# Reshaping an antibody interface against a DUF861 protein

The target is a DUF861 domain-containing protein from Gammaproteobacteria: MGMKYFEKTQSMDIESLNMDGINVFLQDVVSSNNKSAPITCGMFRMDLGNPLDYTYSYDECKIMLEGEMTITESGVTCTLKPGDVVYFDKGTSVTFESKSSGLAFYVGQRKEGVL

The starting antibody Fv is: VH: QVQLVQSGAEVKKPGASVKLSCKASGYPLISNRTHWVRQAPGQSLEWLGWIRFVVDDLQYSQKFQDRVTITRDTSARTSYMELSSLRSGDTAVYFCARYDLDLGADVFAYWGKGTLVTVSS VL: DIQMTQSPDSLAVSLGERATINCKSSQSLYLEYYDENDLAWYQQKPGQPPKVLIYWAGTRASGVPDRFSASGSGTDFTLTISSLQAADVAVYYCHQDYSDEITFGQGTKVEIK

Co-folded model of the target and the binder:
Amino acid sequence: MGMKYFEKTQSMDIESLNMDGINVFLQDVVSSNNKSAPITCGMFRMDLGNPLDYTYSYDECKIMLEGEMTITESGVTCTLKPGDVVYFDKGTSVTFESKSSGLAFYVGQRKEGVL
Amino acid sequence: QVQLVQSGAEVKKPGASVKLSCKASGYPLISNRTHWVRQAPGQSLEWLGWIRFVVDDLQYSQKFQDRVTITRDTSARTSYMELSSLRSGDTAVYFCARYDLDLGADVFAYWGKGTLVTVSS
Amino acid sequence: DIQMTQSPDSLAVSLGERATINCKSSQSLYLEYYDENDLAWYQQKPGQPPKVLIYWAGTRASGVPDRFSASGSGTDFTLTISSLQAADVAVYYCHQDYSDEITFGQGTKVEIK
Repeated sequence: MGMKYFEKTQSMDIESLNMDGINVFLQDVVSSNNKSAPITCGMFRMDLGNPLDYTYSYDECKIMLEGEMTITESGVTCTLKPGDVVYFDKGTSVTFESKSSGLAFYVGQRKEGVL
Repeated sequence: QVQLVQSGAEVKKPGASVKLSCKASGYPLISNRTHWVRQAPGQSLEWLGWIRFVVDDLQYSQKFQDRVTITRDTSARTSYMELSSLRSGDTAVYFCARYDLDLGADVFAYWGKGTLVTVSS
Repeated sequence: DIQMTQSPDSLAVSLGERATINCKSSQSLYLEYYDENDLAWYQQKPGQPPKVLIYWAGTRASGVPDRFSASGSGTDFTLTISSLQAADVAVYYCHQDYSDEITFGQGTKVEIK
């Protein structure tokens, strides 16, 4: 069967990325079997802490599930709330932060575990 | 930093089953898959399957899918592999292994020491 | 699934001499998205698990001596030990994870002549 179903992933435990002063958590859930054009989805949480600077080496889409997350690109800032969608082209450099906590589901065009 | 600790050697008769364990420690990993790989004496490596810890997802090798069962205990950080209907050709060292995904490549960088299973009448 | 065939099955090489091991896959291992071949080489000594030497067909893993090198693409791959040392006596395996069914070569035993 090609369909995979996972209950309650919004409430799953997400491990810390262990970045000093930057309170981010990320857990891949599943990846496509097609390694030539992979997609990987998972959960990303940002808690209050130092901002995360990140440059995408792949395309990615996020949808906010809980809380709030602020994303800045070249001085332009968007605050994401539950239901909001953001998309990043490969090569995009952004800064992530939250004044409290934000949880997003992502799908990126990358291998599992590759950031 | 990832350590994989496997259960002790087993001696079994043909037709029996064996259940082996692999406990993982010391990982903050984005990926959550543990693989099982076996090696019969003097033979090459054979992949048996993988299981994820965080969600109920796994894949078996086509060769072994009718006889192998891989399970997990997330709180114990332990994977189990059970092989049923044992035959003398199942005598092998059974390894658990994980990728090092910091490399961005599909390579087994972390291996348990292996568990010898001997199947003899 | 993808068949991995190594040659030779065994070879004996004098200390300090070059050892060459070949691996052929039954289909291309090239991943266009990564511009890399999904091929790894492992070293295994008696009573030990395998140790990764090379990934992406040509990238040396951390801590692996410079005398180990690898090349190849598509279906044809080579592992070279430029100056064999006593510590290099082992069995060497190629490995693919291009397909959902992971497979290894049958192994090449390297001995001192």

Numbering is sequential along each chain. H: and L: mark the antibody's heavy and light chains, and unprefixed residues belong to the target. All structures and binding outcomes here are computed, not measured.

The site spans a strand from Leu26 to Ser31 and surrounding loops. The heavy chain covers Lys4, Phe6, Glu15, Gln27 and Glu112, while the light chain meets Lys35, Pro38 and Lys111. Each design is compared with the parent sequence, the best so far, which stays in place unless a design improves on it.

## CDR-H1 and the light-chain loops

The first design changes H:Ile30 to Pro. This CDR-H1 isoleucine packs against Leu17 and Leu26, and its backbone hydrogen-bonds to Gln27. From what the model says, the change likely diminishes binding. Proline keeps Leu26 and Gln27 but leaves Leu17, and H:Leu29 loses its backbone bond to Glu15. The rigid ring may fit poorly among its present neighbours.

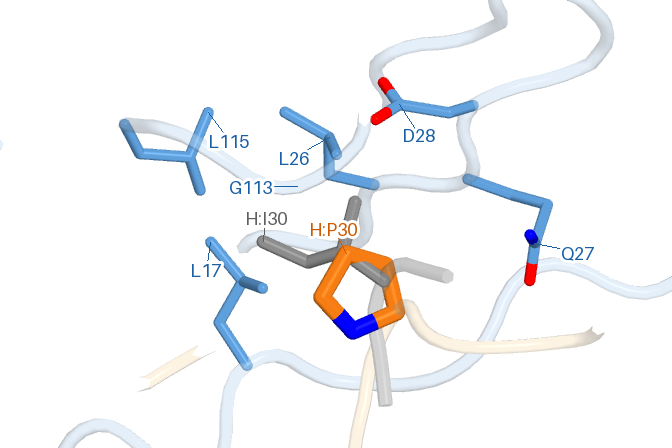
H:Ile30 to Pro near Leu17, Leu26 and Gln27, with the old side chain gray, the new one orange and the target's residues blue. The close-ups each come from a single predicted structure, whose polar contacts are dashed; the description keeps to bonds found in a majority of the models.

Next comes L:Asp100 to Trp, at a CDR-L3 position that only grazes Asn33. The interaction between the target and this variant is predicted to be unaffected. Tryptophan finds no stable partner, which probably explains why its bulk adds nothing. Elsewhere, H:Tyr27 gains Leu17 and Asn18, while H:Leu29 releases Glu15.

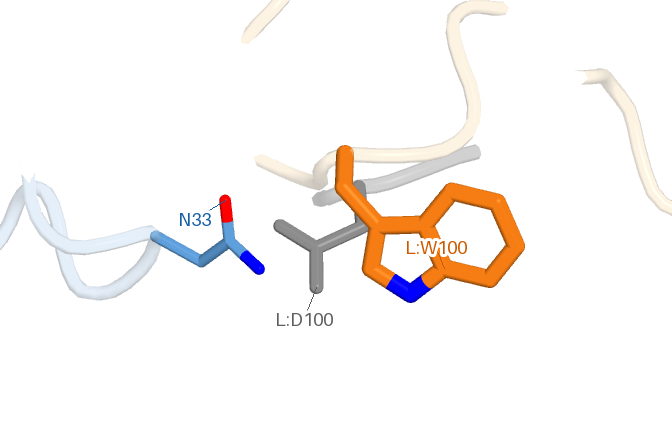
L:Asp100 to Trp beside Asn33.

In CDR-L1, L:Leu31 rests against Lys35. The short version for L:Leu31 to Ile: likely no change. Isoleucine rests there too, so either hydrocarbon shape seems to serve, although H:Ile30 slips off Leu17.

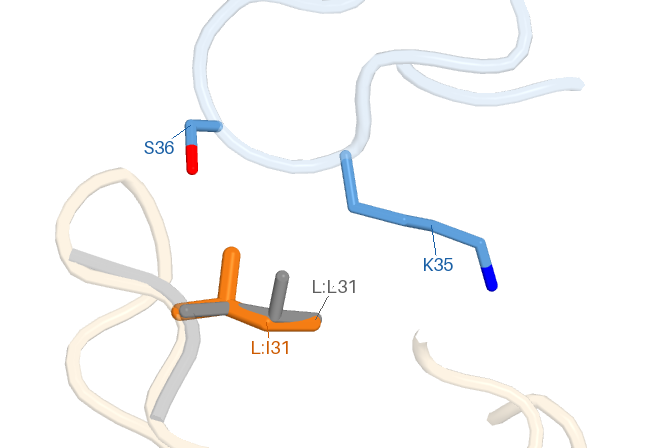
L:Leu31 to Ile beside Lys35 and Ser36.

## Across the heavy-chain loops

One design combines H:Pro28 to Val, H:Arg33 to Tyr, H:Val55 to Ile and H:Asp106 to Glu. The proline brushes Glu15 and Ser16, and the valine packs on Phe6 and Val29. The arginine forms a salt bridge with Glu112, as the aspartate does with Lys35 and Lys111. Predicted affinity worsens sharply, and the model cannot place the antibody reliably. Disturbed charge pairing is a plausible cause, but no single change can be blamed.

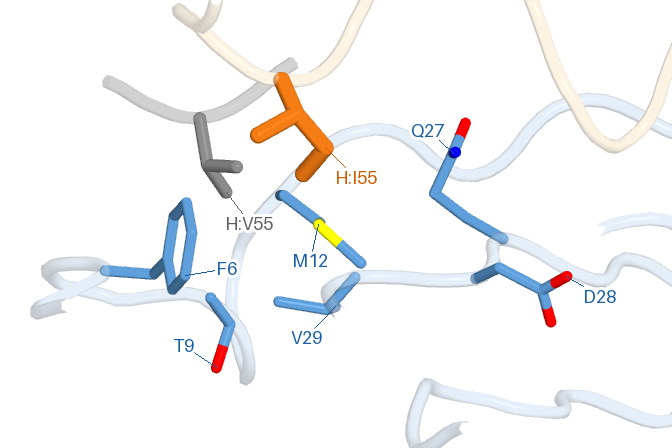
H:Val55 to Ile near Phe6, Gln27 and Val29.

The next pair is H:Pro28 to Gln and H:Leu29 to Ala, where the leucine binds Glu15 through its backbone. With these changes, the modelled interaction is undisturbed. Glutamine only skims Glu15, and alanine keeps the backbone bond, which presumably needs no large side chain. H:Ile30 trades Leu17 for Glu15, which H:Ser31 now also hydrogen-bonds.

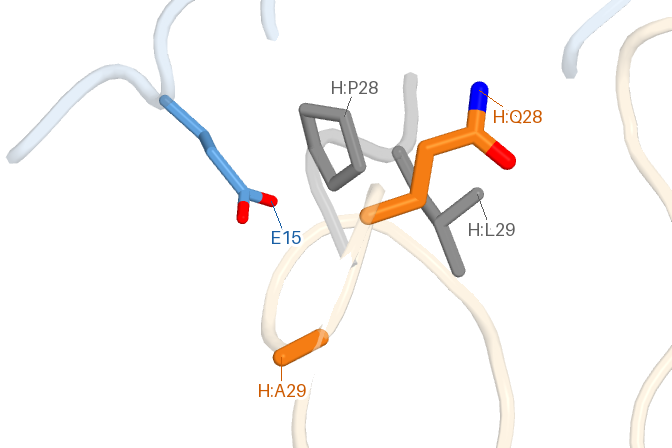
H:Pro28 to Gln and H:Leu29 to Ala near Glu15, with the old binder laid onto the new pose.

## CDR-H3 and the target's C-terminal loop

H:Leu101 to Trp enlarges a CDR-H3 side chain that lies on Gly113. According to the model, this likely has no effect on binding. Tryptophan contacts Leu17 and Leu115 instead, apparently swapping one patch for another of similar worth.

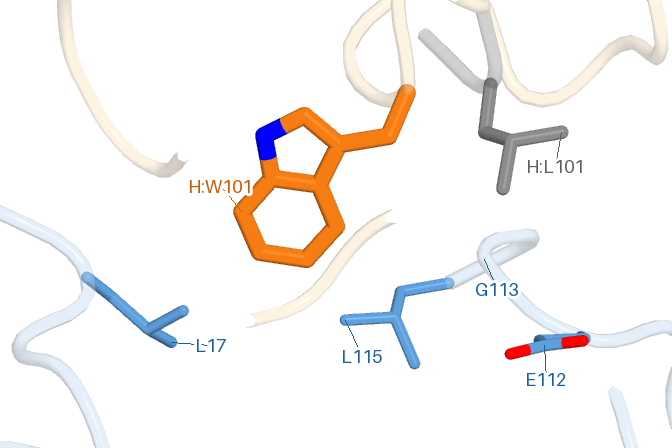
H:Leu101 to Trp among Leu17, Glu112, Gly113 and Leu115.

Another design pairs H:Arg33 to Tyr, at the Glu112 salt bridge, with H:Gly104 to Glu, at a position just within reach of Lys111 and Val114. The predicted interaction suffers, and no dependable pose emerges. Both designs carrying H:Tyr33 share this problem, which suggests that Glu112 needs the positive charge, though neither tests that change alone.

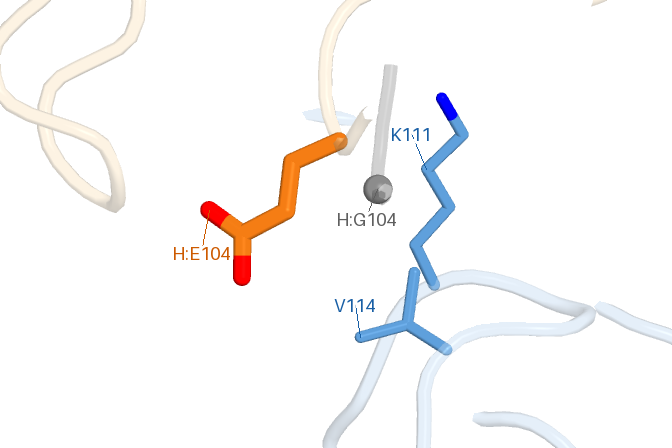
H:Gly104 to Glu near Lys111 and Val114.

Returning to the leucine on Gly113, the next change is H:Leu101 to Tyr. In short: likely better binding, and this becomes the parent sequence. Tyrosine covers both Glu112 and Gly113, and H:Arg52 gains contact with Val30. A flat ring can lie close to a glycine, and tyrosine seems to fit this spot where the larger tryptophan does not.

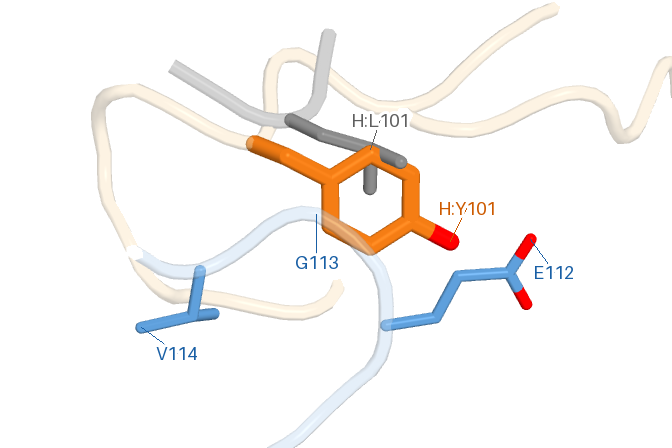
H:Leu101 to Tyr beside Glu112, Gly113 and Val114.

## The lysine patch and CDR-H2

L:Leu31 to Lys puts a charge on the residue resting against Lys35. Affinity for the target is computed to worsen. The new lysine touches Lys35 and Ser36 but sits close to Lys111, which loses its salt bridge to H:Asp106 and pairs with L:Glu36 instead. Repulsion probably explains why lysine costs what isoleucine does not.

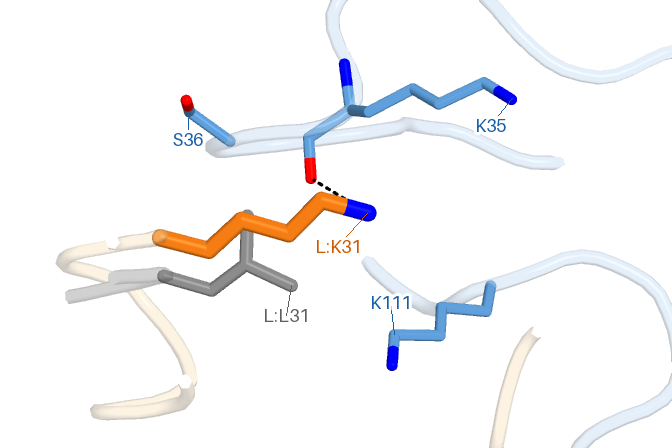
L:Leu31 to Lys near Lys35, Ser36 and Lys111.

A broader design makes H:Phe53 to Leu, H:Asp56 to Pro, H:Gly104 to Glu and L:Tyr34 to Phe. H:Phe53 has no lasting target contact, H:Asp56 grazes Phe6, and H:Gly104 grazes Val114. L:Tyr34 packs on Pro38 and Lys111 and hydrogen-bonds to the latter's backbone. Together, these changes reinforce the predicted interaction, and all are carried forward.

H:Pro56 now packs on Phe6 and H:Glu104 on Val114, while H:Leu53 stays clear. L:Phe34 keeps the packing without the hydrogen bond. H:Tyr101 gains a hydrogen bond to Glu112 and H:Leu29 packs on Glu15, but H:Asn32 releases Asp28 and H:Arg52 leaves Val30. Closer packing may explain the gain, though the credit cannot be divided. H:Glu104 is tolerated here, adding to the suspicion on H:Tyr33.

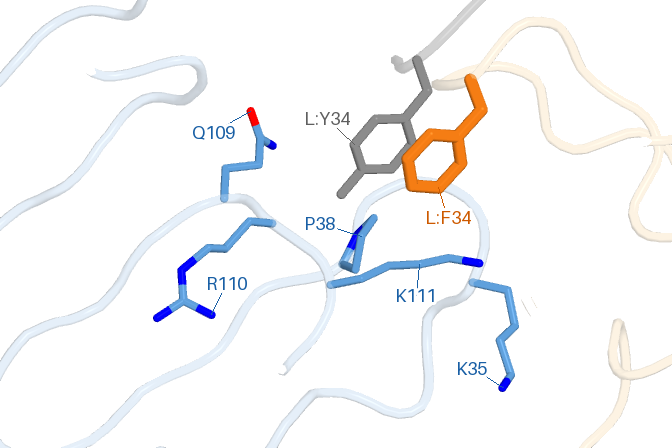
L:Tyr34 to Phe near Pro38, Gln109 and Lys111.

L:Asp100 to Thr revisits the light contact with Asn33. The model indicates that binding is likely unchanged. Threonine settles against Asn33 and H:Glu104 gains a backbone bond to Lys111, while H:Leu29 loses one to Gln27. Given the tryptophan result as well, this position appears peripheral.

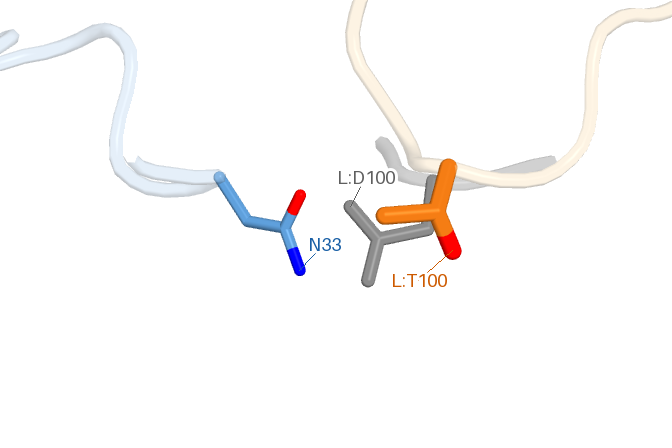
L:Asp100 to Thr beside Asn33.

Next are H:Ser31 to Thr and H:Asp57 to His. In this parent, the serine lightly touches Asp28, Glu112 and Gly113, while the CDR-H2 aspartate packs on Lys4 and Phe6 and forms a salt bridge with Lys4. The interaction with this variant is predicted to suffer badly.

Threonine only brushes Glu112, and histidine keeps the packing but not the salt bridge. H:Val55 comes off Phe6 and Val29, H:Leu29 releases Gln27, and H:Arg52 shifts toward Asp28 and Val29. Losing the charge may unseat CDR-H2, though threonine could contribute.

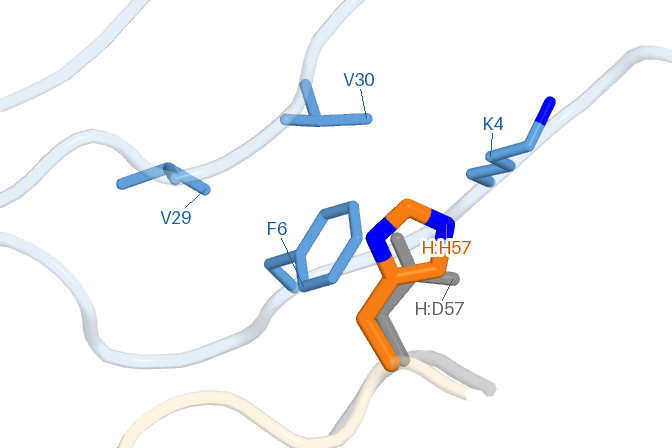
H:Asp57 to His near Lys4, Phe6 and Val29.

The following design makes H:Arg52 to Lys and L:Tyr33 to Phe. The arginine pairs with Glu112, and the tyrosine packs on Ser36, Pro38 and Gln109, hydrogen-bonding to the Gln109 backbone. The short version: likely better binding, so both enter the parent sequence. Lysine keeps the salt bridge and adds a hydrogen bond to the Val29 backbone. Phenylalanine retains only the Pro38 and Gln109 packing, suggesting that the hydroxyl is dispensable. Either change could supply the gain.

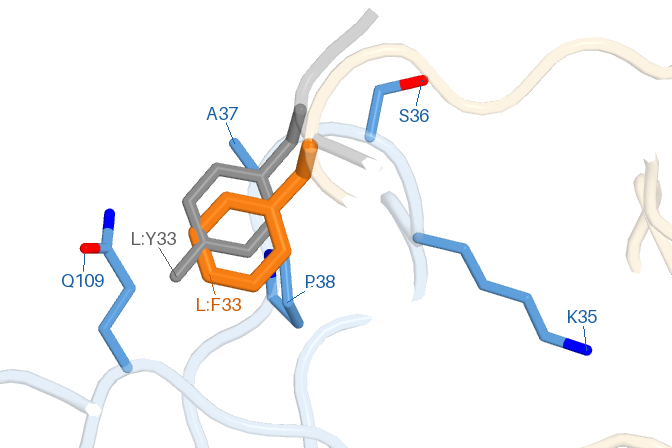
L:Tyr33 to Phe near Ser36, Pro38 and Gln109.

## Around the strand and Lys4

H:Ile30 to Pro returns, now with H:Ser31 to Ala. Here the isoleucine packs on Leu17, Leu26 and Leu115 and makes backbone bonds to Gln27 and Asp28, while the serine bonds to the Gly113 backbone. Predicted affinity is maintained. Proline keeps only the Gln27 bond, alanine makes glancing contacts, and H:Leu29 loses its bond to Glu15. The contacts do not explain why proline is tolerated this time; the alanine or the altered parent may matter.

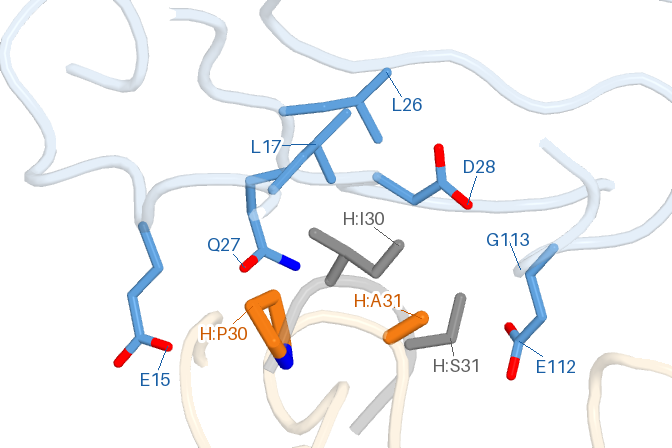
H:Ile30 to Pro and H:Ser31 to Ala near Leu26, Gln27 and Gly113.

H:Ser31 to Tyr and L:Phe33 to Thr replace the serine bonded to Gly113 and the ring on Pro38 and Gln109. These changes undermine the modelled interaction. Tyrosine finds no steady partner, threonine packs and hydrogen-bonds only at Ser36, and L:Asp38 loses its salt bridge to Lys35. Losing the ring over Pro38 may be costly, but so may added bulk at H:31.

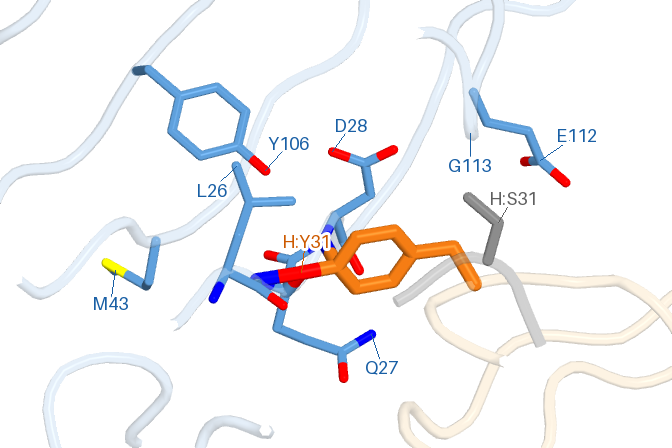
H:Ser31 to Tyr near Gln27, Asp28, Glu112 and Gly113.

H:Val54 to Arg alters a CDR-H2 residue lying against Gln27. By the model's account, binding likely stays the same. Arginine keeps Gln27 and reaches Asp13 and Glu15, but forms no salt bridge, perhaps explaining why its extra reach earns nothing.

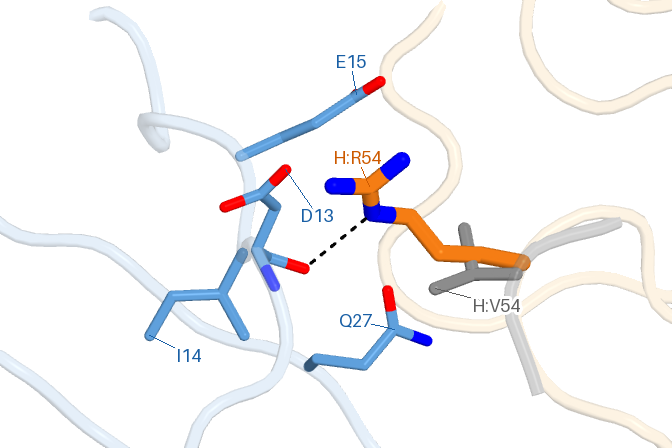
H:Val54 to Arg near Asp13, Glu15 and Gln27.

H:Asp57 to Gln neutralizes the residue that packs on Phe6 and pairs with Lys4. The interaction is expected to suffer. Glutamine keeps Phe6 but loses Lys4, and H:Lys52 loses its bond to Val29. Along with the histidine design, this suggests that Lys4 needs an acidic partner.

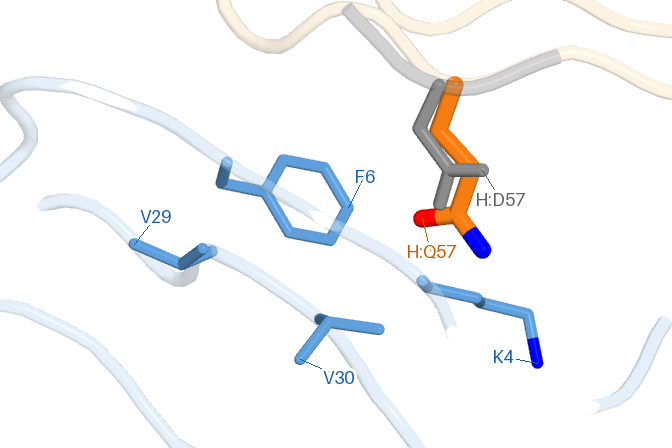
H:Asp57 to Gln near Lys4, Phe6 and Val29.

## The whole interface

The best design carries H:Arg52 to Lys, H:Phe53 to Leu, H:Asp56 to Pro, H:Leu101 to Tyr, H:Gly104 to Glu, L:Tyr33 to Phe and L:Tyr34 to Phe. It is predicted to bind far better than the start, with moderate confidence in the modelled interface.

Its sequence is: VH: QVQLVQSGAEVKKPGASVKLSCKASGYPLISNRTHWVRQAPGQSLEWLGWIKLVVPDLQYSQKFQDRVTITRDTSARTSYMELSSLRSGDTAVYFCARYDYDLEADVFAYWGKGTLVTVSS VL: DIQMTQSPDSLAVSLGERATINCKSSQSLYLEFFDENDLAWYQQKPGQPPKVLIYWAGTRASGVPDRFSASGSGTDFTLTISSLQAADVAVYYCHQDYSDEITFGQGTKVEIK

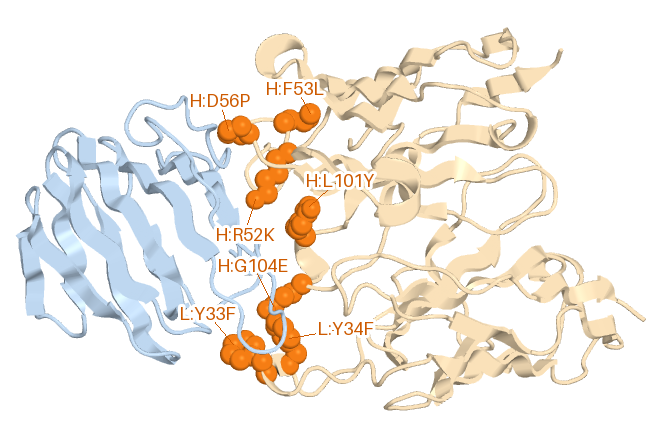
The final complex, with the target pale blue, the binder pale orange and side chains that differ from the start as orange spheres.

The predictions favor matched charges: an acid at H:57 for Lys4, and bases at H:33 and H:52 for Glu112. Acids at H:106, L:38 and L:97 meet the Lys35 and Lys111 patch, though none is tested alone.

They also favor close packing, with tyrosine at H:101 over Glu112 and Gly113, aromatic rings at L:33 and L:34 against Pro38, and compact nonpolar residues at H:55 and H:56 on Phe6. CDR-H1 leans on backbone bonds to Glu15 and Gln27, with isoleucine the safer choice at H:30 and a small residue at H:31.

They weigh against neutralizing H:57, placing a positive charge at L:31 and, less directly, replacing H:Arg33 or the ring at L:33. Extra bulk at L:100 or H:54 brings no predicted benefit.